# Shaping a minibinder against the lipoprotein Blc

The target is Blc, a bacterial outer membrane lipoprotein.

Target sequence: MISTRTALVALAACALAAPAAAQSSAVDMGQFDGRWFEIARSPNDVQKDCRRAQIDFNPQAQANRYGLVVTCTRRADGGVETLRANARVTDPGTNRRFRFTLTGLLGVGGLAGQNYRVQEHAPDYSWAILSLPDKSDWWIWNRSQSPSEAERTRVIARARALGLDTSNVVHTGR

The starting binder, a helical miniprotein of 73 residues: MTEEEKAQGYEIRSIFKVAYYYFGDNVSKEDQEKLHQAFKNFVKKAGLPELDISGLPFMEKLEKMIDYLKEAL

Folding the sequences together gives this model.
């Protein structure tokens, strides 16, 4: 005589919260290079006199090396100032860490380099969030100088979610 | 001052600001000398009055060079 007692094992379905895939894909340098416009940043004394900043970030002949030209438009008179640097990718293959060394009047290997991080970028490379390694200063670069106010707000909210201090945002390019 | 000299002066000032605000004490002795020499060369080329900052600590030199260029440009 077969007992038909079916033992129902109530499996508590552990909601498999898949570990949040916090992985960023490597930065595609072919999509990252070219011209950017600053649209927002943390306050800093270097740029306090700048109303707008344009960034030209272009490959050099040597792999993992880029030329950087930052063009500032002054608040006071609308004049243009430039700052030139070399950028070296320090994490090849991931491409999120750069060392910038000023090159203008000092030439290559003048001032010691300053490290910068790409914290996040749009999937289509329409914007990027950069910071110092300790997040004490940050910048938002945009392919358009004139994003919508909704897009500007959305990218600043991304910066806040990354732990950047957005309590005193300097809006640029307006 | 020529437009080329003004553009050079602004770029020098931007370099000095980066050194002052981001590098500080991490600027090598060699680079400190390069910055000071670049300033002296610019001042001479532009026909501007000399600034006597010899013997000052490097960070004080930077501050004075930045302030000088702010007024001169």
């Amino acid at each position: 005589m077969i007992s038909t007692r079916t033992a129902l094992v109530a499996l508590a379905a552990c909601a498999l919260a898949a570990p949040a895939a916090a992985q960023s894909s490597a930065v595609d340098m072919g999509q990252f290079d070219g011209r950017w416009f600053e649209i927002a940043r943390s306050p800093n004394d270097v740029q306090k006199d700048c109303r707008r900043a344009q960034i030209d970030f272009n490959p050099q002949a040597q792999a993992n090396r880029y030329g950087l030209v930052v063009t500032c438009t002054r608040r006071a008179d609308g004049g243009v100032e430039t700052l030139r640097a070399n950028a070296r990718v320090t994490d090849p293959g991931t491409n999120r860490r750069f060392r910038f060394t000023l090159t203008g009047l000092l030439g290559v290997g003048g001032l010691a380099g300053q490290n910068y991080r790409v914290q996040e970028h749009a999937p289509d490379y329409s914007w990027a969030i950069l910071s110092l390694p300790d997040k004490s200063d940050w910048w938002i670069w945009n392919r358009s100088q004139s994003p919508s106010e909704a897009e500007r707000t959305r990218v600043i909210a991304r910066a806040r979610a990354l732990g950047l201090d957005t309590s005193n945002v300097v809006h640029t390019g307006r | 001052m020529t437009e080329e000299e003004k553009a050079q002066g602004y770029e020098i000032r931007s370099i000095f600001k980066v050194a002052y605000y981001y590098f500080g004490d991490n600027v090598s002795k060699e680079d400190q000398e390069k910055l000071h020499q670049a300033f002296k060369n610019f001042v001479k080329k532009a026909g501007l009055p000399e600034l006597d900052i010899s013997g000052l600590p490097f960070m004080e030199k930077l501050e004075k060079m930045i302030d000088y260029l702010k007024e001169a440009l």

The site spans strands and loops of the target. It includes charged residues (Asp45, Asp49, Arg74, Glu81, Arg84, Asp137) and a stretch rich in leucine and glycine from Leu102 to Gly113. All structures and binding outcomes here come from computation, not measurement. Each variant is built on, and compared with, the best design so far, called the incumbent.

## 1. Y10K

Binder Tyr10, in helix 1, rests against target Arg74 and Glu81. Y10K: keep or toss, binding-wise?

Toss; predicted binding worsens greatly. The lysine still meets Glu81, but brings its positive charge close to Arg74. Repulsion and the loss of the ring's broad surface probably both contribute.

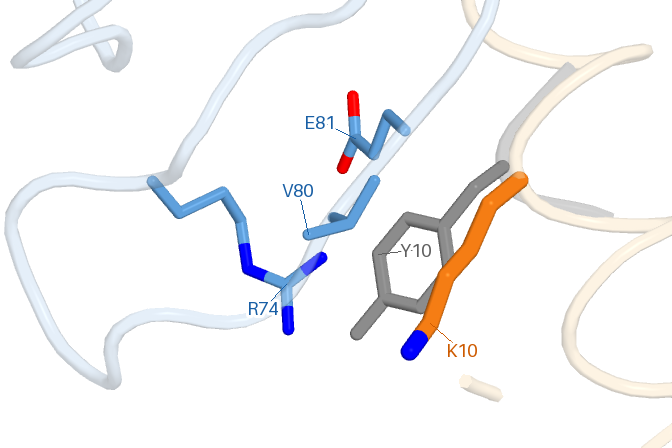
Y10K near target Arg74, Val80 and Glu81, with the old side chain gray, the new one orange and target residues blue. Only one of the repeated predictions is pictured each time, with dashes for its possible hydrogen bonds; the discussion ignores those that don't recur across predictions.

## 2. A19P and Y21D

In helix 1, binder Ala19 has no lasting target contact, while Tyr21 lies against target Asp45 and Val46. Would the A19P, Y21D variant be predicted to bind less well than the incumbent?

Yes, far weaker binding is predicted. The binder cannot be placed reliably, so its contacts are unknown. Proline may distort the helix, and aspartate may repel Asp45; either could be responsible.

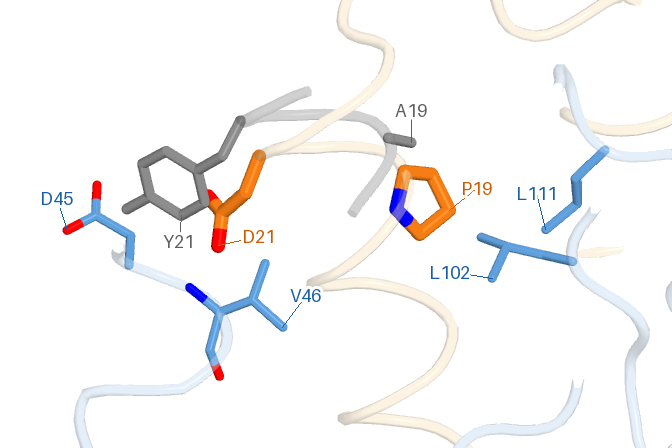
Y21D and A19P with target Asp45, Val46, Leu102 and Leu111.

## 3. Y10R and Y21L

Binder Tyr10 borders target Arg74 and Glu81, and Tyr21 covers target Asp45 and Val46. Is Y10R with Y21L positive, negative or null for predicted affinity?

Strongly negative, most likely. No dependable binding arrangement emerges. Losing both rings may remove too much contact surface, though their shares cannot be separated.

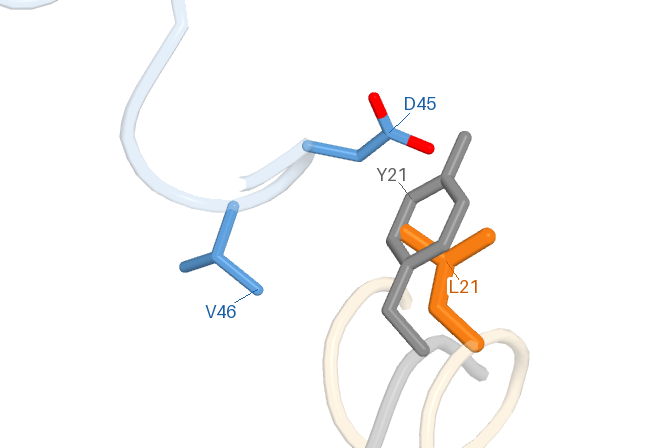
Y21L beside target Asp45 and Val46.

## 4. Q8M

Binder Gln8, early in helix 1, leans on target Leu105. Judge the Q8M variant: does predicted binding drop?

No, it holds about steady. Methionine only grazes Leu105, so its greater hydrophobicity apparently buys little. The incumbent stays.

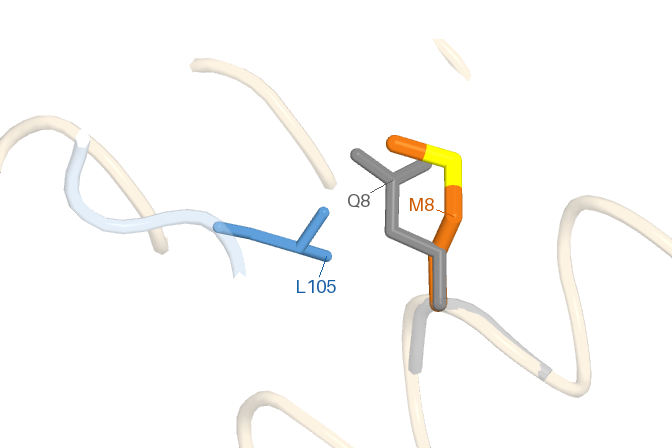
Q8M beside target Leu105.

## 5. Y10R and D31S

Binder Tyr10 meets target Arg74 and Glu81, while Asp31, in helix 2, touches target Leu111. Should we expect Y10R with D31S to leave binding intact, or change it?

Change it, much for the worse, in the prediction. The arginine touches Glu81 and hydrogen-bonds to the target's Val80 backbone, but sits near the like-charged Arg74. Serine merely brushes target Gly110 and Leu111, and salt bridges from binder Arg13 and Lys17 disappear. The charge conflict echoes Y10K, though D31S may contribute too.

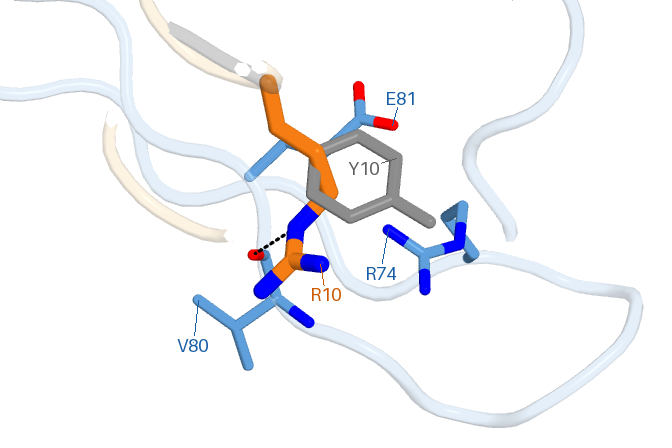
Y10R with target Arg74, Val80 and Glu81.

## 6. E11A

Binder Glu11, in helix 1, contacts target Thr82 and forms a salt bridge with target Arg84. E11A: keep or toss?

Toss; predicted binding worsens. Alanine scarcely reaches Thr82 and has no charge to offer Arg84, so the missing salt bridge is a likely cause.

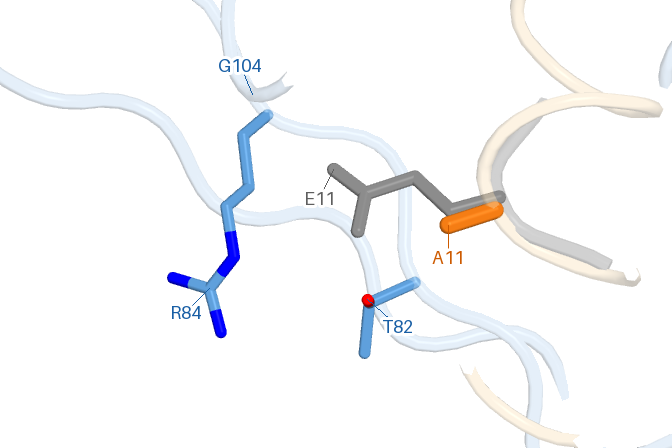
E11A with target Thr82, Arg84 and Gly104.

## 7. I12S and A19L

In helix 1, binder Ile12 nestles against target Leu105, and Ala19 makes no consistent contact. Would one anticipate a fall in predicted binding from I12S with A19L?

Yes, much weaker binding is predicted, and the binder's position becomes uncertain. Serine may forfeit a hydrophobic contact, or leucine may crowd a space suited to alanine.

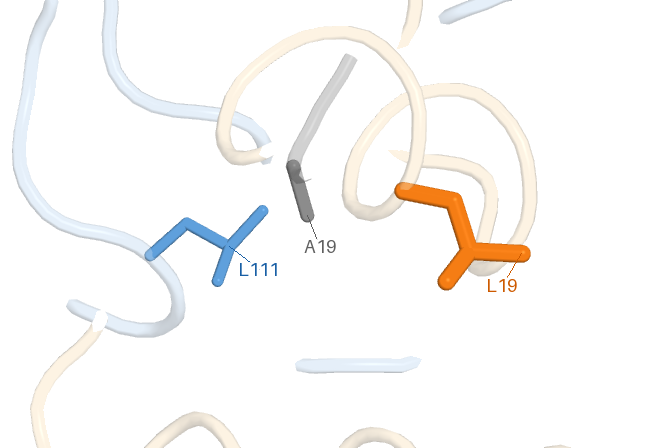
A19L near target Leu111, with the variant laid onto the earlier design's pose.

## 8. L35I

Binder Leu35, in helix 2, lies against target Leu111. Is L35I positive, negative or null for predicted affinity?

Positive, most likely, and this variant becomes the incumbent. Isoleucine keeps the Leu111 contact. Binder Gln8 now meets target Leu106, binder Ile15 meets target Gly104, and binder Lys34 hydrogen-bonds to the target's Gly110 backbone, although binder Lys17 loses its salt bridge to target Asp49. Branching nearer the backbone may let the target loop settle more snugly against both helices.

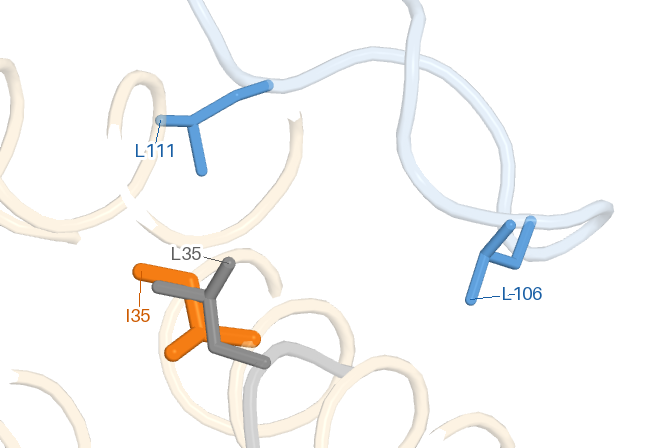
L35I with target Leu106 and Leu111.

## 9. K17L and A38Y

Binder Lys17, in helix 1, touches target Val46 and hydrogen-bonds to its backbone; Ala38, in helix 2, meets target Leu105. Judge K17L with A38Y: does predicted binding drop?

Yes, it drops steeply. Leucine touches Val46 without the hydrogen bond. Tyrosine contacts target Leu105 and Leu106 and hydrogen-bonds to the backbone from Leu105 to Gly107, but binder Lys34 loses its bond to target Gly110. The ring may displace the loop, or the lysine at 17 may be missed. New contacts alone guarantee nothing.

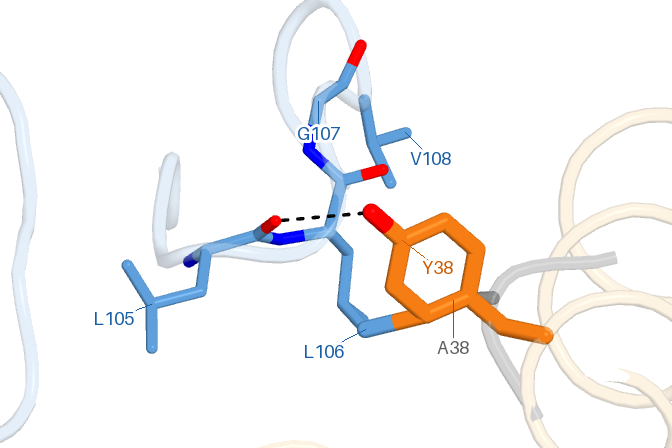
A38Y with target Leu105, Leu106, Gly107 and Val108.

## 10. E11Q

Binder Glu11 now touches target Thr82 and Gly104, and holds target Arg84 by a salt bridge and a backbone hydrogen bond. Should we expect E11Q to leave binding intact?

No, expect a change for the worse. Glutamine hydrogen-bonds to Arg84 but loses the salt bridge and the neighboring contacts. Since it nearly matches glutamate in size, this result and E11A suggest that the charge matters.

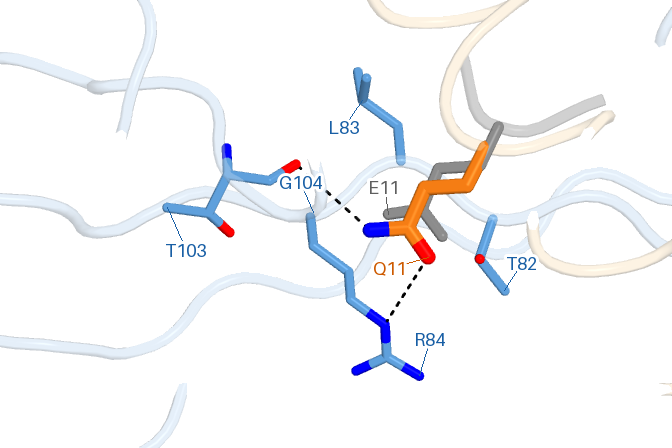
E11Q with target Thr82, Leu83, Arg84 and Gly104.

## 11. D31Q

Binder Asp31 touches target Leu111 and hydrogen-bonds to the backbone of target Ala112. D31Q: keep or toss?

Toss; predicted binding worsens. Glutamine retains Leu111, but its hydrogen bond goes to the target's Gly110 backbone instead, and helix 1 contacts shift. The short, charged aspartate may hold this stretch in a better position.

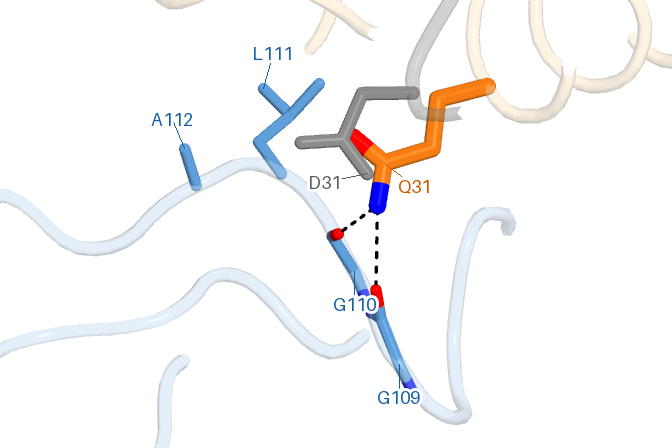
D31Q with target Gly109, Gly110, Leu111 and Ala112.

## 12. F16L and D31Y

Binder Phe16, in helix 1, just skims target Leu105, while Asp31 engages target Leu111 and the Ala112 backbone. Would one anticipate lower predicted affinity from F16L with D31Y?

Yes, far weaker binding is predicted. Leucine makes no lasting target contact. Tyrosine spreads across target Leu106, Gly109, Gly110 and Leu111 without bonding to Ala112. That lost bond could matter, as could any support Phe16 gives the binder's own fold.

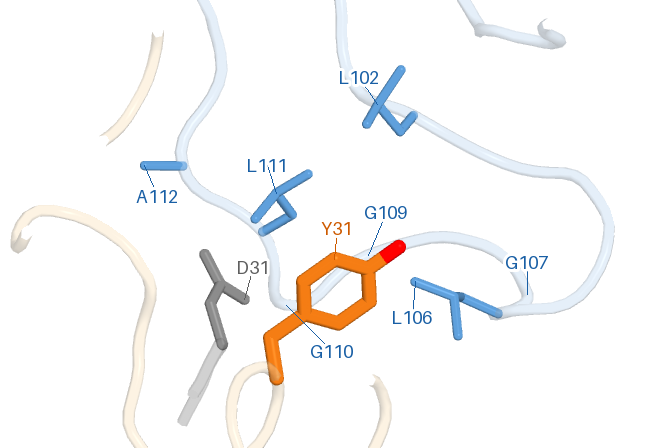
D31Y with target Leu106, Gly109, Gly110, Leu111 and Ala112.

## 13. Y22A and D31E

Binder Tyr22, in helix 1, contacts target Val46, Leu132 and Asp137, hydrogen-bonding to the last. Binder Asp31 holds target Leu111 and Ala112. Is Y22A with D31E positive, negative or null for predicted affinity?

Strongly negative, most likely. Alanine loses all the tyrosine's contacts, whereas glutamate preserves the aspartate's. The missing ring and hydroxyl are the likelier cause, though neither substitution is tested alone.

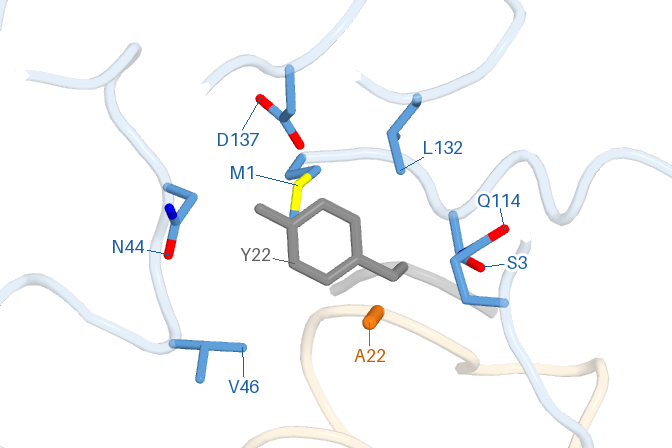
Y22A with target Asn44, Val46, Gln114, Leu132 and Asp137.

## 14. Q8Y

In the incumbent, binder Gln8 rests on target Leu106. Judge Q8Y: does predicted binding drop?

Yes, it drops. Tyrosine still meets Leu106, but binder Gln37 and Ala38 lose their contacts with target Val108 and Leu105, respectively. The bulky ring may nudge the loop away from helix 2, whereas the flexible methionine was tolerated at position 8 earlier.

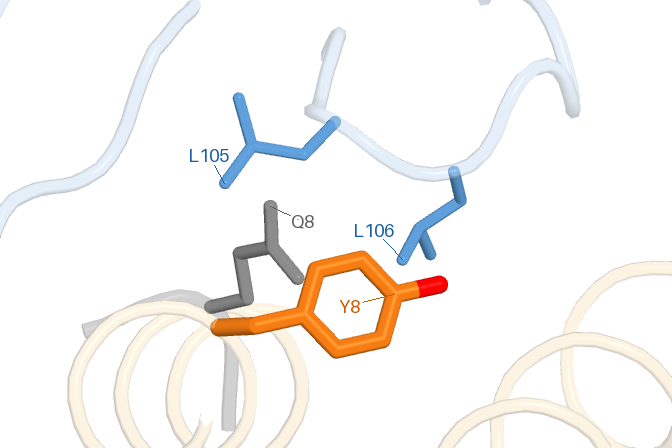
Q8Y with target Leu105 and Leu106.

## 15. F23Y and Q37S

Binder Phe23, in helix 1, lies along target Leu111, Ala112, Gly113 and Gln114; Gln37, in helix 2, touches target Val108. Should we expect F23Y with Q37S to leave binding intact?

Yes, expect it to stay about the same, so the incumbent remains. Tyrosine keeps Leu111 and Gln114 and hydrogen-bonds to the Ala112 backbone, while serine hardly reaches Val108. Both changes may be minor, or they may cancel.

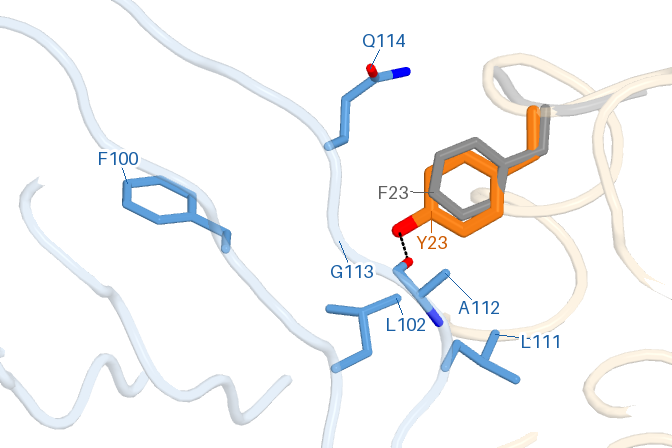
F23Y with target Leu111, Ala112, Gly113 and Gln114.

## 16. F23L and E71K

Binder Phe23 runs along target Leu111 to Gln114, while Glu71, in helix 3, has no regular target contact. F23L with E71K: keep or toss?

Keep; predicted binding improves, and both substitutions enter the incumbent. Leucine touches only Gly113 and Gln114, and lysine makes no lasting contact, but binder Tyr22 gains target Asn44 and Gln114. The smaller neighbor may let Tyr22 settle in, although an effect of the charge reversal at 71 cannot be excluded.

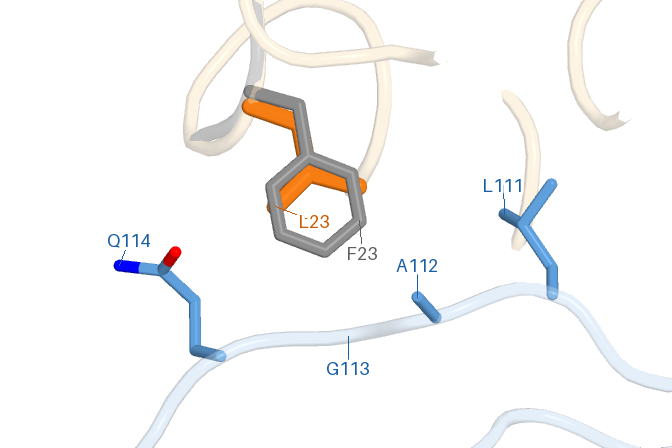
F23L with target Leu111, Ala112, Gly113 and Gln114.

## What Blc wants from a binder

The best design overall carries L35I, F23L and E71K. It is predicted to bind better than the start, with a confidently modelled interface.

Final sequence: MTEEEKAQGYEIRSIFKVAYYYLGDNVSKEDQEKIHQAFKNFVKKAGLPELDISGLPFMEKLEKMIDYLKKAL

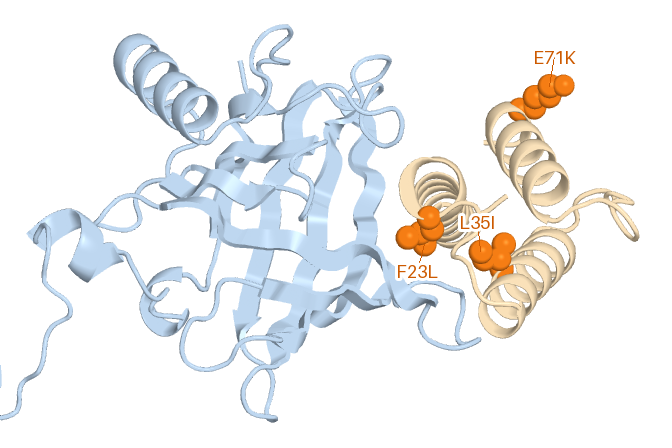
The final complex, with the target pale blue, the binder pale orange and side chains that differ from the start as orange spheres.

Along helix 1, the predictions favor tyrosine at binder position 10, beside target Arg74 and Glu81, and a negative charge at 11 for target Arg84. Less directly, they support tyrosines at 21 and 22 around target Val46, with the latter bonding to target Asp137. Binder Ile12 and Ile15 supply hydrophobic contact with target Leu105 and its neighbors. Position 23 needs no ring: leucine is favored there, at least alongside Lys71.

Along helix 2, they favor isoleucine at 35 against target Leu111, and aspartate at 31 for the target's Ala112 backbone.

They disfavor a positive charge at binder position 10, neutral side chains at 11, glutamine at 31 and tyrosine at 8. Tyrosine at 31 or 38 and replacements for Ala19 also warrant caution, though these appear only in paired substitutions. Around the target's leucine-rich loop, the predictions seem to reward fit more than bulk.